Engineer: How does a small protein hold on to a surface where arginines and lysines surround a few nonpolar side chains and a glutamate? That is the problem at this site on region 4 of sigma-70 from Oscillospiraceae.

The target sequence: MRIEDAKMVLDYAADIQKKLRTIAAEKDLLEGDLNCLRGIEYGGMPHGSGHSDSTADIAQRAEELGSLDRLRELEVQEVVLRGDFAVIRAQIWSLKTVYTTVISELWLYGHSSEETAHKIGYSVSHTKRIKAEALVRLAESLDDMPQAEEIRARAYNARK

The starting minibinder, 64 residues long: MKKFTSEELYKITKKLVIKLADKYGDNEPASDEEMNAIWEKLIEQFDEDDKDEIRKNYDEMIGD

Predicted complex (target, then binder):
Amino acid sequence: MRIEDAKMVLDYAADIQKKLRTIAAEKDLLEGDLNCLRGIEYGGMPHGSGHSDSTADIAQRAEELGSLDRLRELEVQEVVLRGDFAVIRAQIWSLKTVYTTVISELWLYGHSSEETAHKIGYSVSHTKRIKAEALVRLAESLDDMPQAEEIRARAYNARK
Amino acid sequence: MKKFTSEELYKITKKLVIKLADKYGDNEPASDEEMNAIWEKLIEQFDEDDKDEIRKNYDEMIGD
């Protein structure tokens, strides 16, 4: 794997955590909407006839089905994203500690080269050299995993 | 005097990065001047055009 591809996979992994937070928030809103719809159904029409209003009932059921379909989509997305993150993180953490630290600081935590250098006790110049070493080793590790092609494709598509 | 393709030089650059890391082991860093001297010695045997591409590849690996 080229270093450029390894960086792309790391950028993808960094976005996974943000995407999962966004998905969790959307799921909370959808669950609240479903509770509201069920509450509206309970407080329903003033008629006591036992007939459902087919127009209102159809519209309410369609909205419930739409929300449930969206929840399903979000759950599938969560499973894929969590699986990809776990595999990528496992490769990062298979490296020597200094490499794991530098990669995690720069990509997963979004810190600058200066902040990372301060944390590990090296010059900024030396920290950038360690970054290059870490990326060479990570690229080999990522290339060897059975999921390599699938994750590379998802990382590439996420850039669009 | 072997000329290398760009793909070969990229693979060579990756190997040189690992060799550089091995020169200072687990317990350094060396100064920037010492690191650069080691790097330049590692690439010394290559033709000037090949060295230029190796340096370009390494700068991209170091850079953002």
């Amino acid at each position: 794997m080229r270093i450029e591809d390894a960086k792309m996979v790391l950028d993808y992994a960094a976005d996974i955590q943000k995407k999962l937070r966004t998905i969790a928030a959307e799921k909370d809103l959808l669950e609240g909407d479903l509770n509201c719809l069920r509450g509206i159904e309970y407080g329903g029409m003033p008629h006591g006839s036992g007939h459902s209003d087919s127009t209102a009932d159809i519209a309410q059921r369609a909205e419930e089905l739409g929300s449930l379909d969206r929840l399903r989509e979000l759950e599938v997305q969560e499973v894929v994203l969590r699986g990809d993150f776990a595999v990528i993180r496992a490769q990062i953490w298979s490296l020597k500690t200094v490499y794991t630290t530098v990669i995690s600081e720069l990509w997963l935590y979004g810190h600058s080269s200066e902040e990372t250098a301060h944390k590990i006790g090296y010059s900024v110049s030396h920290t950038k050299r360690i970054k290059a070493e870490a990326l060479v080793r990570l690229a080999e590790s990522l290339d060897d995993m059975p999921q390599a092609e699938e994750i590379r494709a998802r990382a590439y598509n996420a850039r669009k | 005097m072997k000329k290398f393709t760009s793909e070969e030089l990229y693979k060579i650059t990756k190997k040189l990065v690992i060799k550089l890391a091995d020169k200072y082991g687990d317990n350094e860093p060396a100064s920037d001047e010492e690191m650069n001297a080691i790097w330049e010695k590692l690439i010394e045997q290559f033709d000037e055009d090949d060295k230029d591409e190796i340096r370009k590849n390494y700068d991209e690996m170091i850079g953002d």

Analyst: It has to cover the nonpolar atoms while leaving the charges with partners or water. The binder's first helix lies against target Ile3, Glu133 and Val136, its second meets target Ser125 and Arg129, and its tail reaches target Lys131. All structures and outcomes here are computed predictions, not laboratory measurements. Each trial mutates the baseline, the best binder so far.

Engineer: What does Y10G/I18W do?

Analyst: Binder Tyr10 rests against target Arg2 and Ile3, hydrogen bonding to the latter's backbone, while binder Ile18 covers target Val136 and Arg137. The pair is strongly disfavored by the calculation, and the binder has no reliable placement. Glycine may weaken the helix, or tryptophan may crowd the interface.

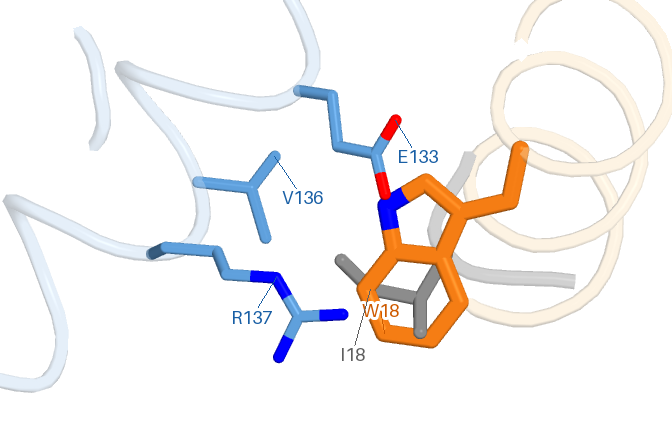
I18W, with the old side chain in gray, the new one in orange, and target Glu133, Val136 and Arg137 in blue. Each close-up shows one of several predicted models, with close polar atoms joined by dashes; only those that persist from model to model count as bonds in the text.

Engineer: And N36E/I62Q?

Analyst: Binder Asn36 grazes target Arg129. Binder Ile62 leans on target Lys128, and its backbone bonds to target Lys131. The variant comes out ahead in the prediction and becomes the baseline. Gln62 keeps those contacts and adds target Arg129, while Glu36 finds no lasting partner. Both could suit this basic patch, but their effects cannot be separated.

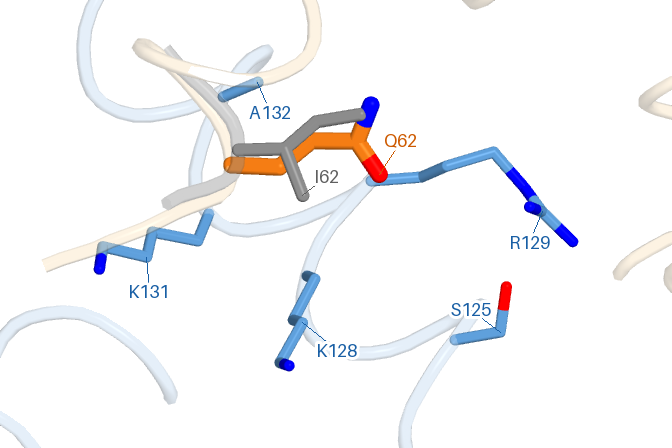
I62Q beside target Lys128, Arg129 and Lys131.

Engineer: What about lengthening the terminal acid with D64E?

Analyst: Binder Asp64 forms a salt bridge with target Lys131. The mutation is predicted to be neutral and is not kept. Glu64 pairs with target Lys128 instead, apparently an even trade.

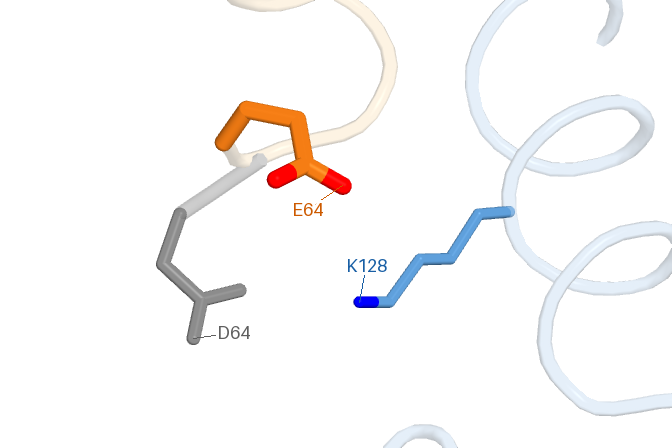
D64E and target Lys128, with the old binder laid onto the new pose.

Engineer: How does K14I/I18M/A21R/D32L fare?

Analyst: Binder Lys14 and Ile18 share target Val136, Ala21 touches target Glu133, and Asp32 bonds to target Ser123 and Arg129. This set underperforms badly in silico and yields no trustworthy arrangement. Replacing a salt-bridging acid with leucine is one plausible cost, though any of the mutations could contribute.

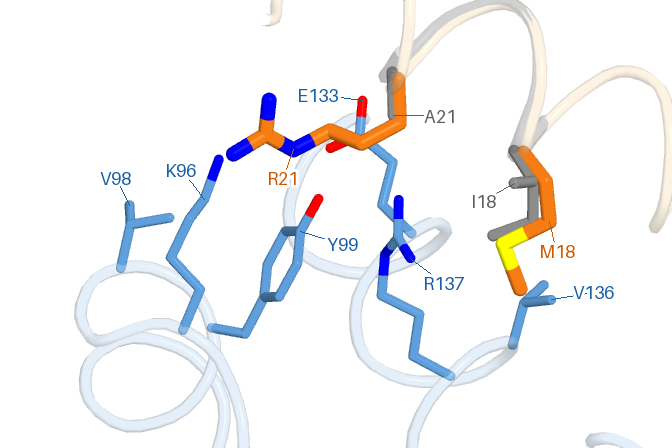
A21R and I18M near target Glu133, Val136 and Arg137, with the variant laid onto the earlier pose.

Engineer: What happens with Y10D alone?

Analyst: It removes the binder ring that lies on target Arg2 and Ile3. The calculation strongly favors it, so it joins the baseline. Asp10 has no steady contact, but binder Lys14 now reaches target Ile3 and the backbone of target Met1. A short acid may make room for that lysine and complement target Arg2 from a distance.

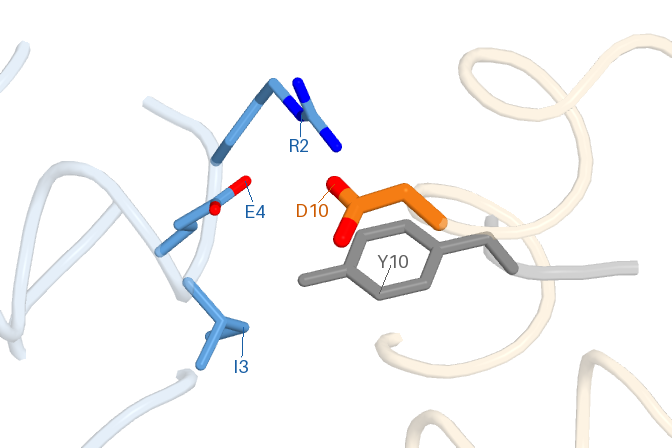
Y10D beside target Arg2, Ile3 and Glu4.

Engineer: From there, D10A/M35R?

Analyst: Binder Asp10 has no fixed partner, and Met35 lies along target Arg129. The pair comes out far behind in the prediction. Ala10 is also unengaged, while Arg35 bridges to target Glu133 but sits close to target Arg129. Repulsion between the arginines, loss of the acid, or both may outweigh the bridge.

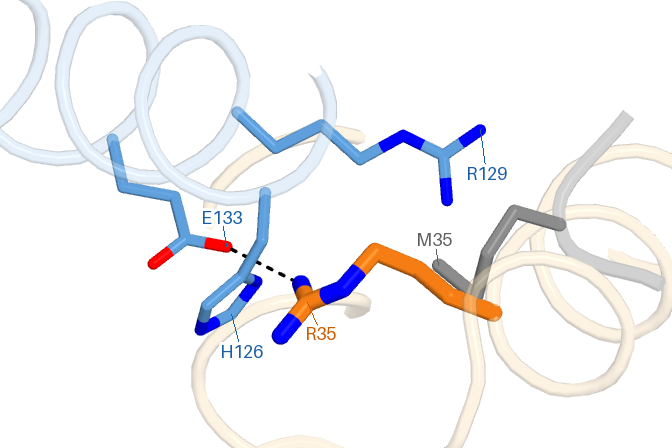
M35R among target His126, Arg129 and Glu133.

Engineer: And the opposite charge, M35E?

Analyst: This replaces the same methionine against target Arg129. It is predicted to be neutral, so Met35 stays. Glu35 hydrogen bonds to target His126 and still touches target Arg129, but approaches the like charge of target Glu133. Binder Glu36 also takes over Asp32's salt bridge, so gains and losses may cancel.

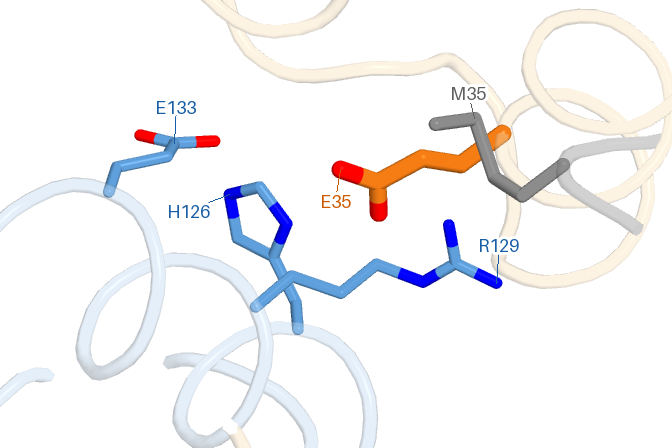
M35E among target His126, Arg129 and Glu133.

Engineer: What comes of V17L/Y58R?

Analyst: Binder Val17 nestles among target Ala132, Glu133 and Val136, and binder Tyr58 touches that same alanine. The trial is predicted to be highly deleterious, with no dependable pose. Leucine may be too large there, or arginine unwelcome near so many positive charges.

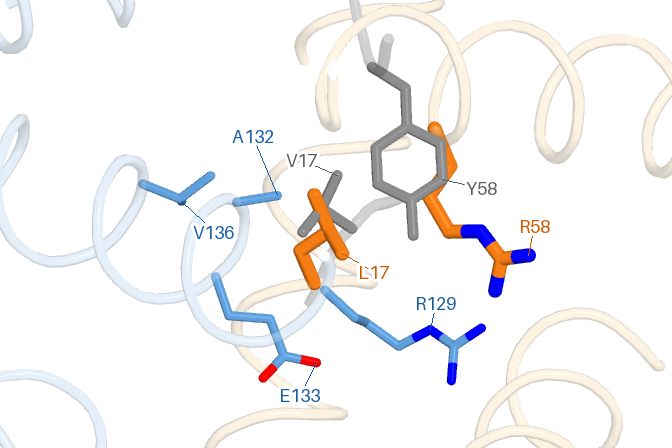
V17L and Y58R around target Arg129, Ala132, Glu133 and Val136.

Engineer: How about K14W/P29Q?

Analyst: Binder Lys14 spans target Met1, Ile3 and Val136, while Pro29, in a binder loop, rests on target His126. The calculation heavily disfavors the pair. Trp14 touches target Arg2, Ile3 and Val136 but lacks lysine's hydrogen bond, and Gln29 disengages. Either loss could matter.

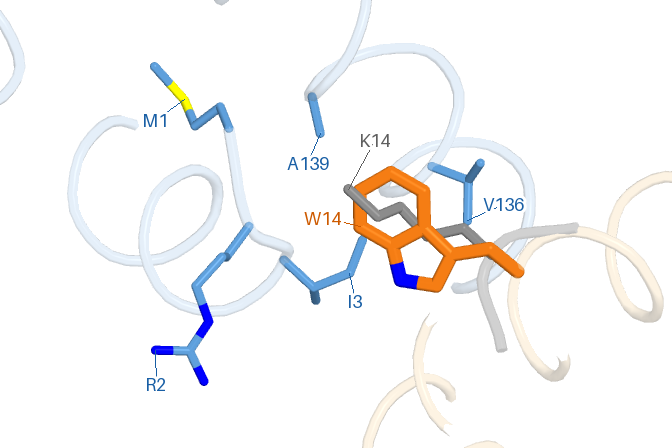
K14W with target Met1, Arg2, Ile3 and Val136.

Engineer: What does Q62W/G63D do at the tail?

Analyst: Binder Gln62 touches target Lys128, and the Gly63 backbone bonds to target Lys131. The variant comes out level in the prediction and is set aside. Trp62 spreads across target Ser125, Lys128 and Arg129, and the Asp63 backbone adds a bond to target Lys7. Extra contacts need not improve predicted binding.

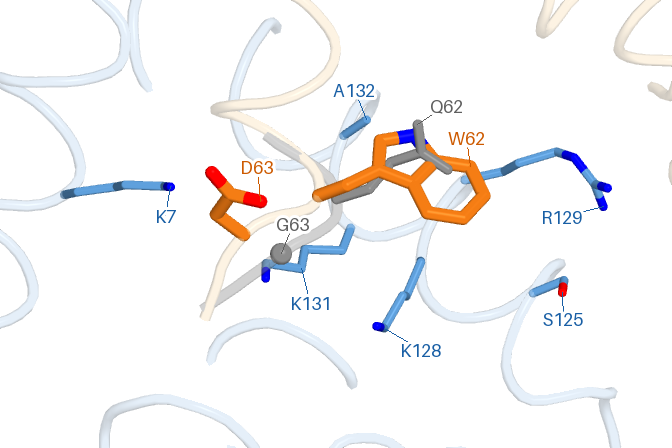
Q62W and G63D near target Lys7, Ser125, Lys128, Arg129 and Lys131.

Engineer: And K14W/P29H?

Analyst: Again, binder Lys14 bonds to target Met1 and Pro29 meets target His126. This version underperforms by a wide margin in silico. Trp14 now lies on target Val136, Ala139 and Glu140, and His29 holds nothing steadily. Since both positions change together again, neither can be singled out.

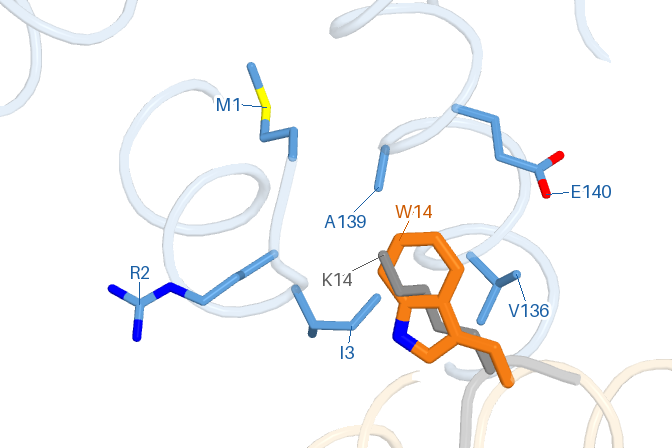
K14W with target Met1, Val136, Ala139 and Glu140.

Engineer: What about Q62M?

Analyst: Binder Gln62 sits against target Lys128. The calculation shows no real preference, so glutamine remains. Met62 touches both target Lys128 and Arg129. With glutamine, tryptophan and methionine faring alike, this position seems tolerant.

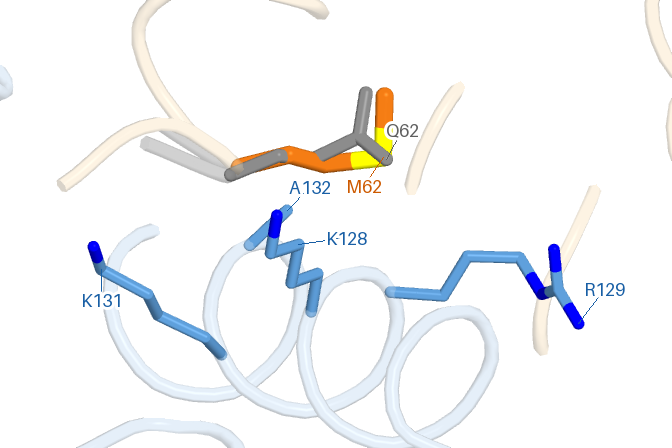
Q62M beside target Lys128 and Arg129.

Engineer: How does D10F/K14R/I18L/Y58L compare?

Analyst: Binder Asp10 is free, Lys14 reaches target Met1, Ile3 and Val136, Ile18 covers target Val136 and Arg137, and Tyr58 meets target Ala132. The combination falls far behind in the prediction. Leu18 preserves its contacts, but Arg14 retains only target Val136. Phe10 merely brushes target Glu4, as Leu58 does target Ala132. Looser packing or the missing acid may be responsible.

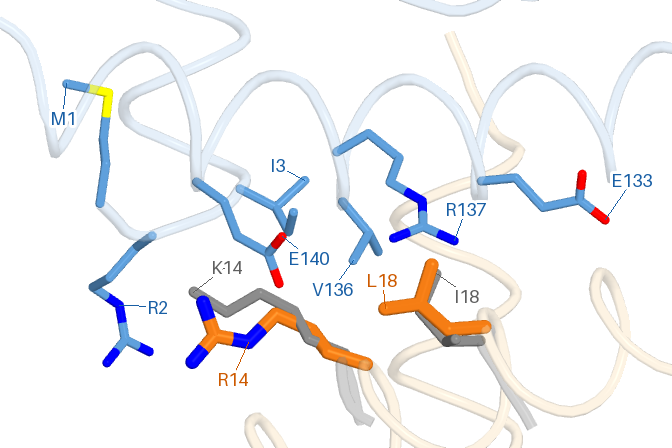
K14R and I18L near target Met1, Ile3, Val136 and Arg137.

Engineer: And V17Y/Y24Q/P29N/M61W?

Analyst: Binder Val17 and Met61 share target Ala132 and Val136, with Met61 also on target Ile3. Binder Tyr24 and Pro29 touch target His126, and Tyr24 bonds to target Glu133. The set is predicted to be strongly deleterious. Tyr17 keeps only target Ala132, which Trp61 loses. Gln24 bonds to target Arg129, and Asn29 lets go. The larger rings may fit the nonpolar patch poorly, though the other changes could matter too.

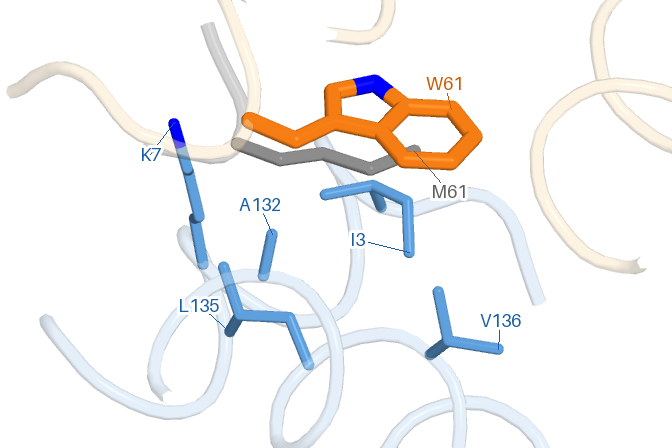
M61W with target Ile3, Ala132 and Val136.

Engineer: What about E7D/A21M/D26K/D47S?

Analyst: Binder Glu7 and Asp47 have no steady partners in this baseline. Ala21 touches target Glu133, and Asp26 pairs with target Lys96. The variant outperforms the baseline in silico, and all four mutations carry forward. Asp7 bridges to target Arg2, and Met21 extends across target Arg129, Ile130 and Glu133. Lys26 only skims target Tyr122, and Ser47 stays clear. The new packing and bridge may outweigh the lost pairing, but no mutation is isolated.

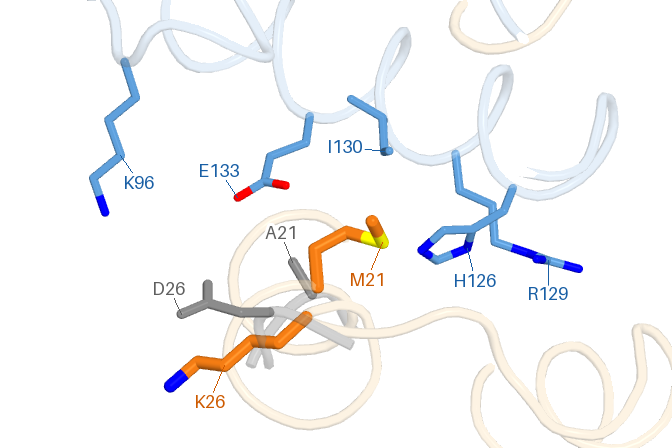
A21M and D26K near target Lys96, Arg129, Ile130 and Glu133.

Engineer: What follows from I18W/N27Q/P29N/D32S?

Analyst: Binder Ile18 covers target Val136 and Arg137, the Asn27 backbone and Pro29 meet target His126, and Asp32 bonds to target Ser125 and Arg129. The calculation sharply disfavors this set and cannot place it with confidence. Both trials containing Trp18 end that way, which suggests crowding, although each carries other mutations.

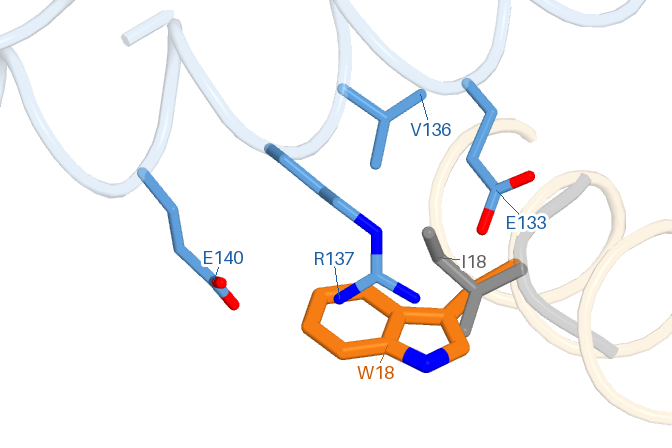
I18W beside target Glu133, Val136, Arg137 and Glu140.

Engineer: And D7Q by itself?

Analyst: Binder Asp7 makes the salt bridge to target Arg2. Replacing it is predicted to be neutral, and the baseline stands. Gln7 has no lasting contact, so that bridge probably contributes little.

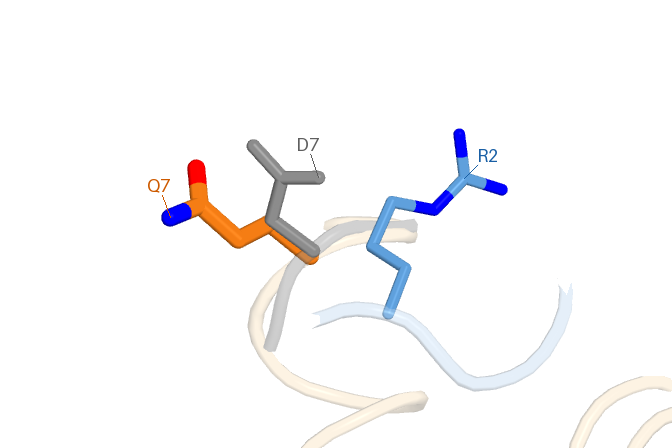
D7Q beside target Arg2.

Engineer: How does E28Y/D32W do?

Analyst: Binder Glu28 lies against target Tyr122, Ser123 and His126, hydrogen bonding to that serine, while Asp32 holds target Ser125 and Arg129. The pair underperforms severely in silico. The binder shifts, with Tyr28 on target Lys96 and Tyr99, and Trp32 against its former partners without the polar bonds. Contacts with target Met1 and Arg2 are lost too, so one or both acids may help set the binder's orientation.

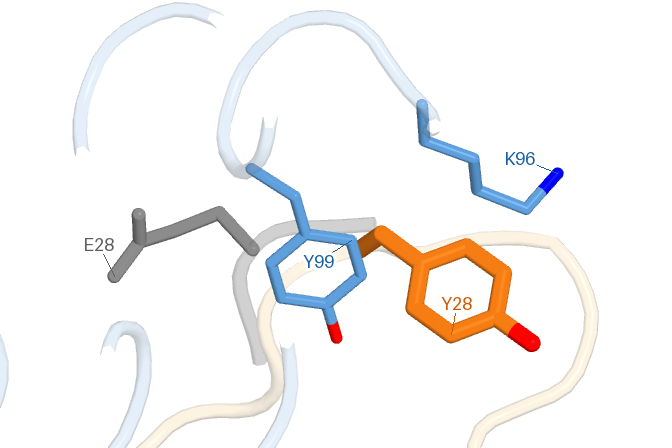
E28Y near target Lys96 and Tyr99, with the old binder laid onto the new pose.

Engineer: What does M61Y change?

Analyst: Binder Met61 covers target Ile3, Ala132 and Val136. The mutation comes out about even in the prediction and is not adopted. Tyr61 covers the same residues, so a ring can apparently do the same job.

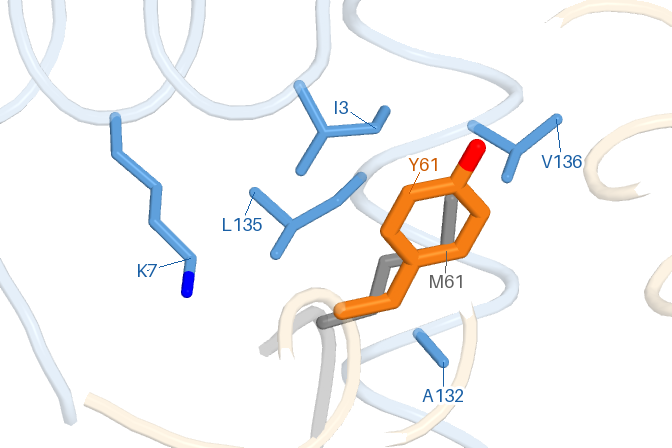
M61Y with target Ile3, Ala132 and Val136.

Engineer: Which design is best overall?

Analyst: The one carrying E7D/Y10D/A21M/D26K/N36E/D47S/I62Q. It comes out far ahead of the start in the prediction, with a confidently modelled interface.

Its sequence: MKKFTSDELDKITKKLVIKLMDKYGKNEPASDEEMEAIWEKLIEQFSEDDKDEIRKNYDEMQGD

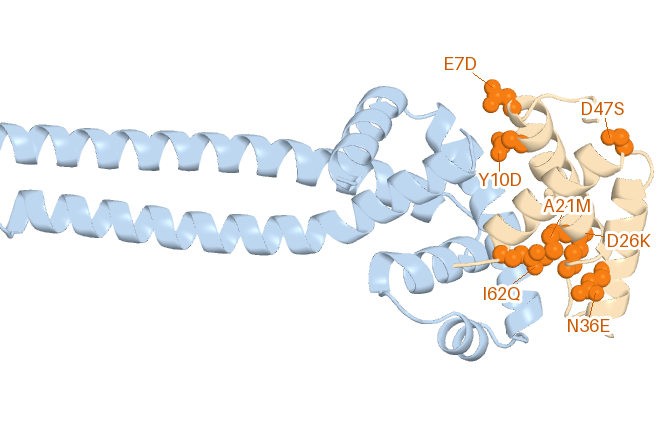
The final complex, with the target in pale blue, the binder in pale orange, and side chains that differ from the start as orange spheres.

Engineer: So what does this target want from a binder?

Analyst: The predictions favor moderately sized nonpolar side chains at the center. Binder Val17, Ile18 and Met61 cover the patch around target Val136, with tyrosine also accepted at 61, and Met21 extends that cover to target Ile130.

Around the center, they favor polar and acidic partners. Binder Lys14 reaches the backbone of target Met1, Glu28 bonds to target Ser123, and Asp32 holds target Ser125 and Arg129, with Pro29 resting nearby on target His126. Aspartate in place of tyrosine at binder position 10 is the clearest single gain, while positions 7, 62 and 64 allow some variation.

The predictions discourage bulky rings at binder positions 14, 17 and 18, arginine at 35 or 58, and removal of Pro29 or the acids at 10, 28 and 32. Those cautions all come from combined mutations, so each is less certain on its own.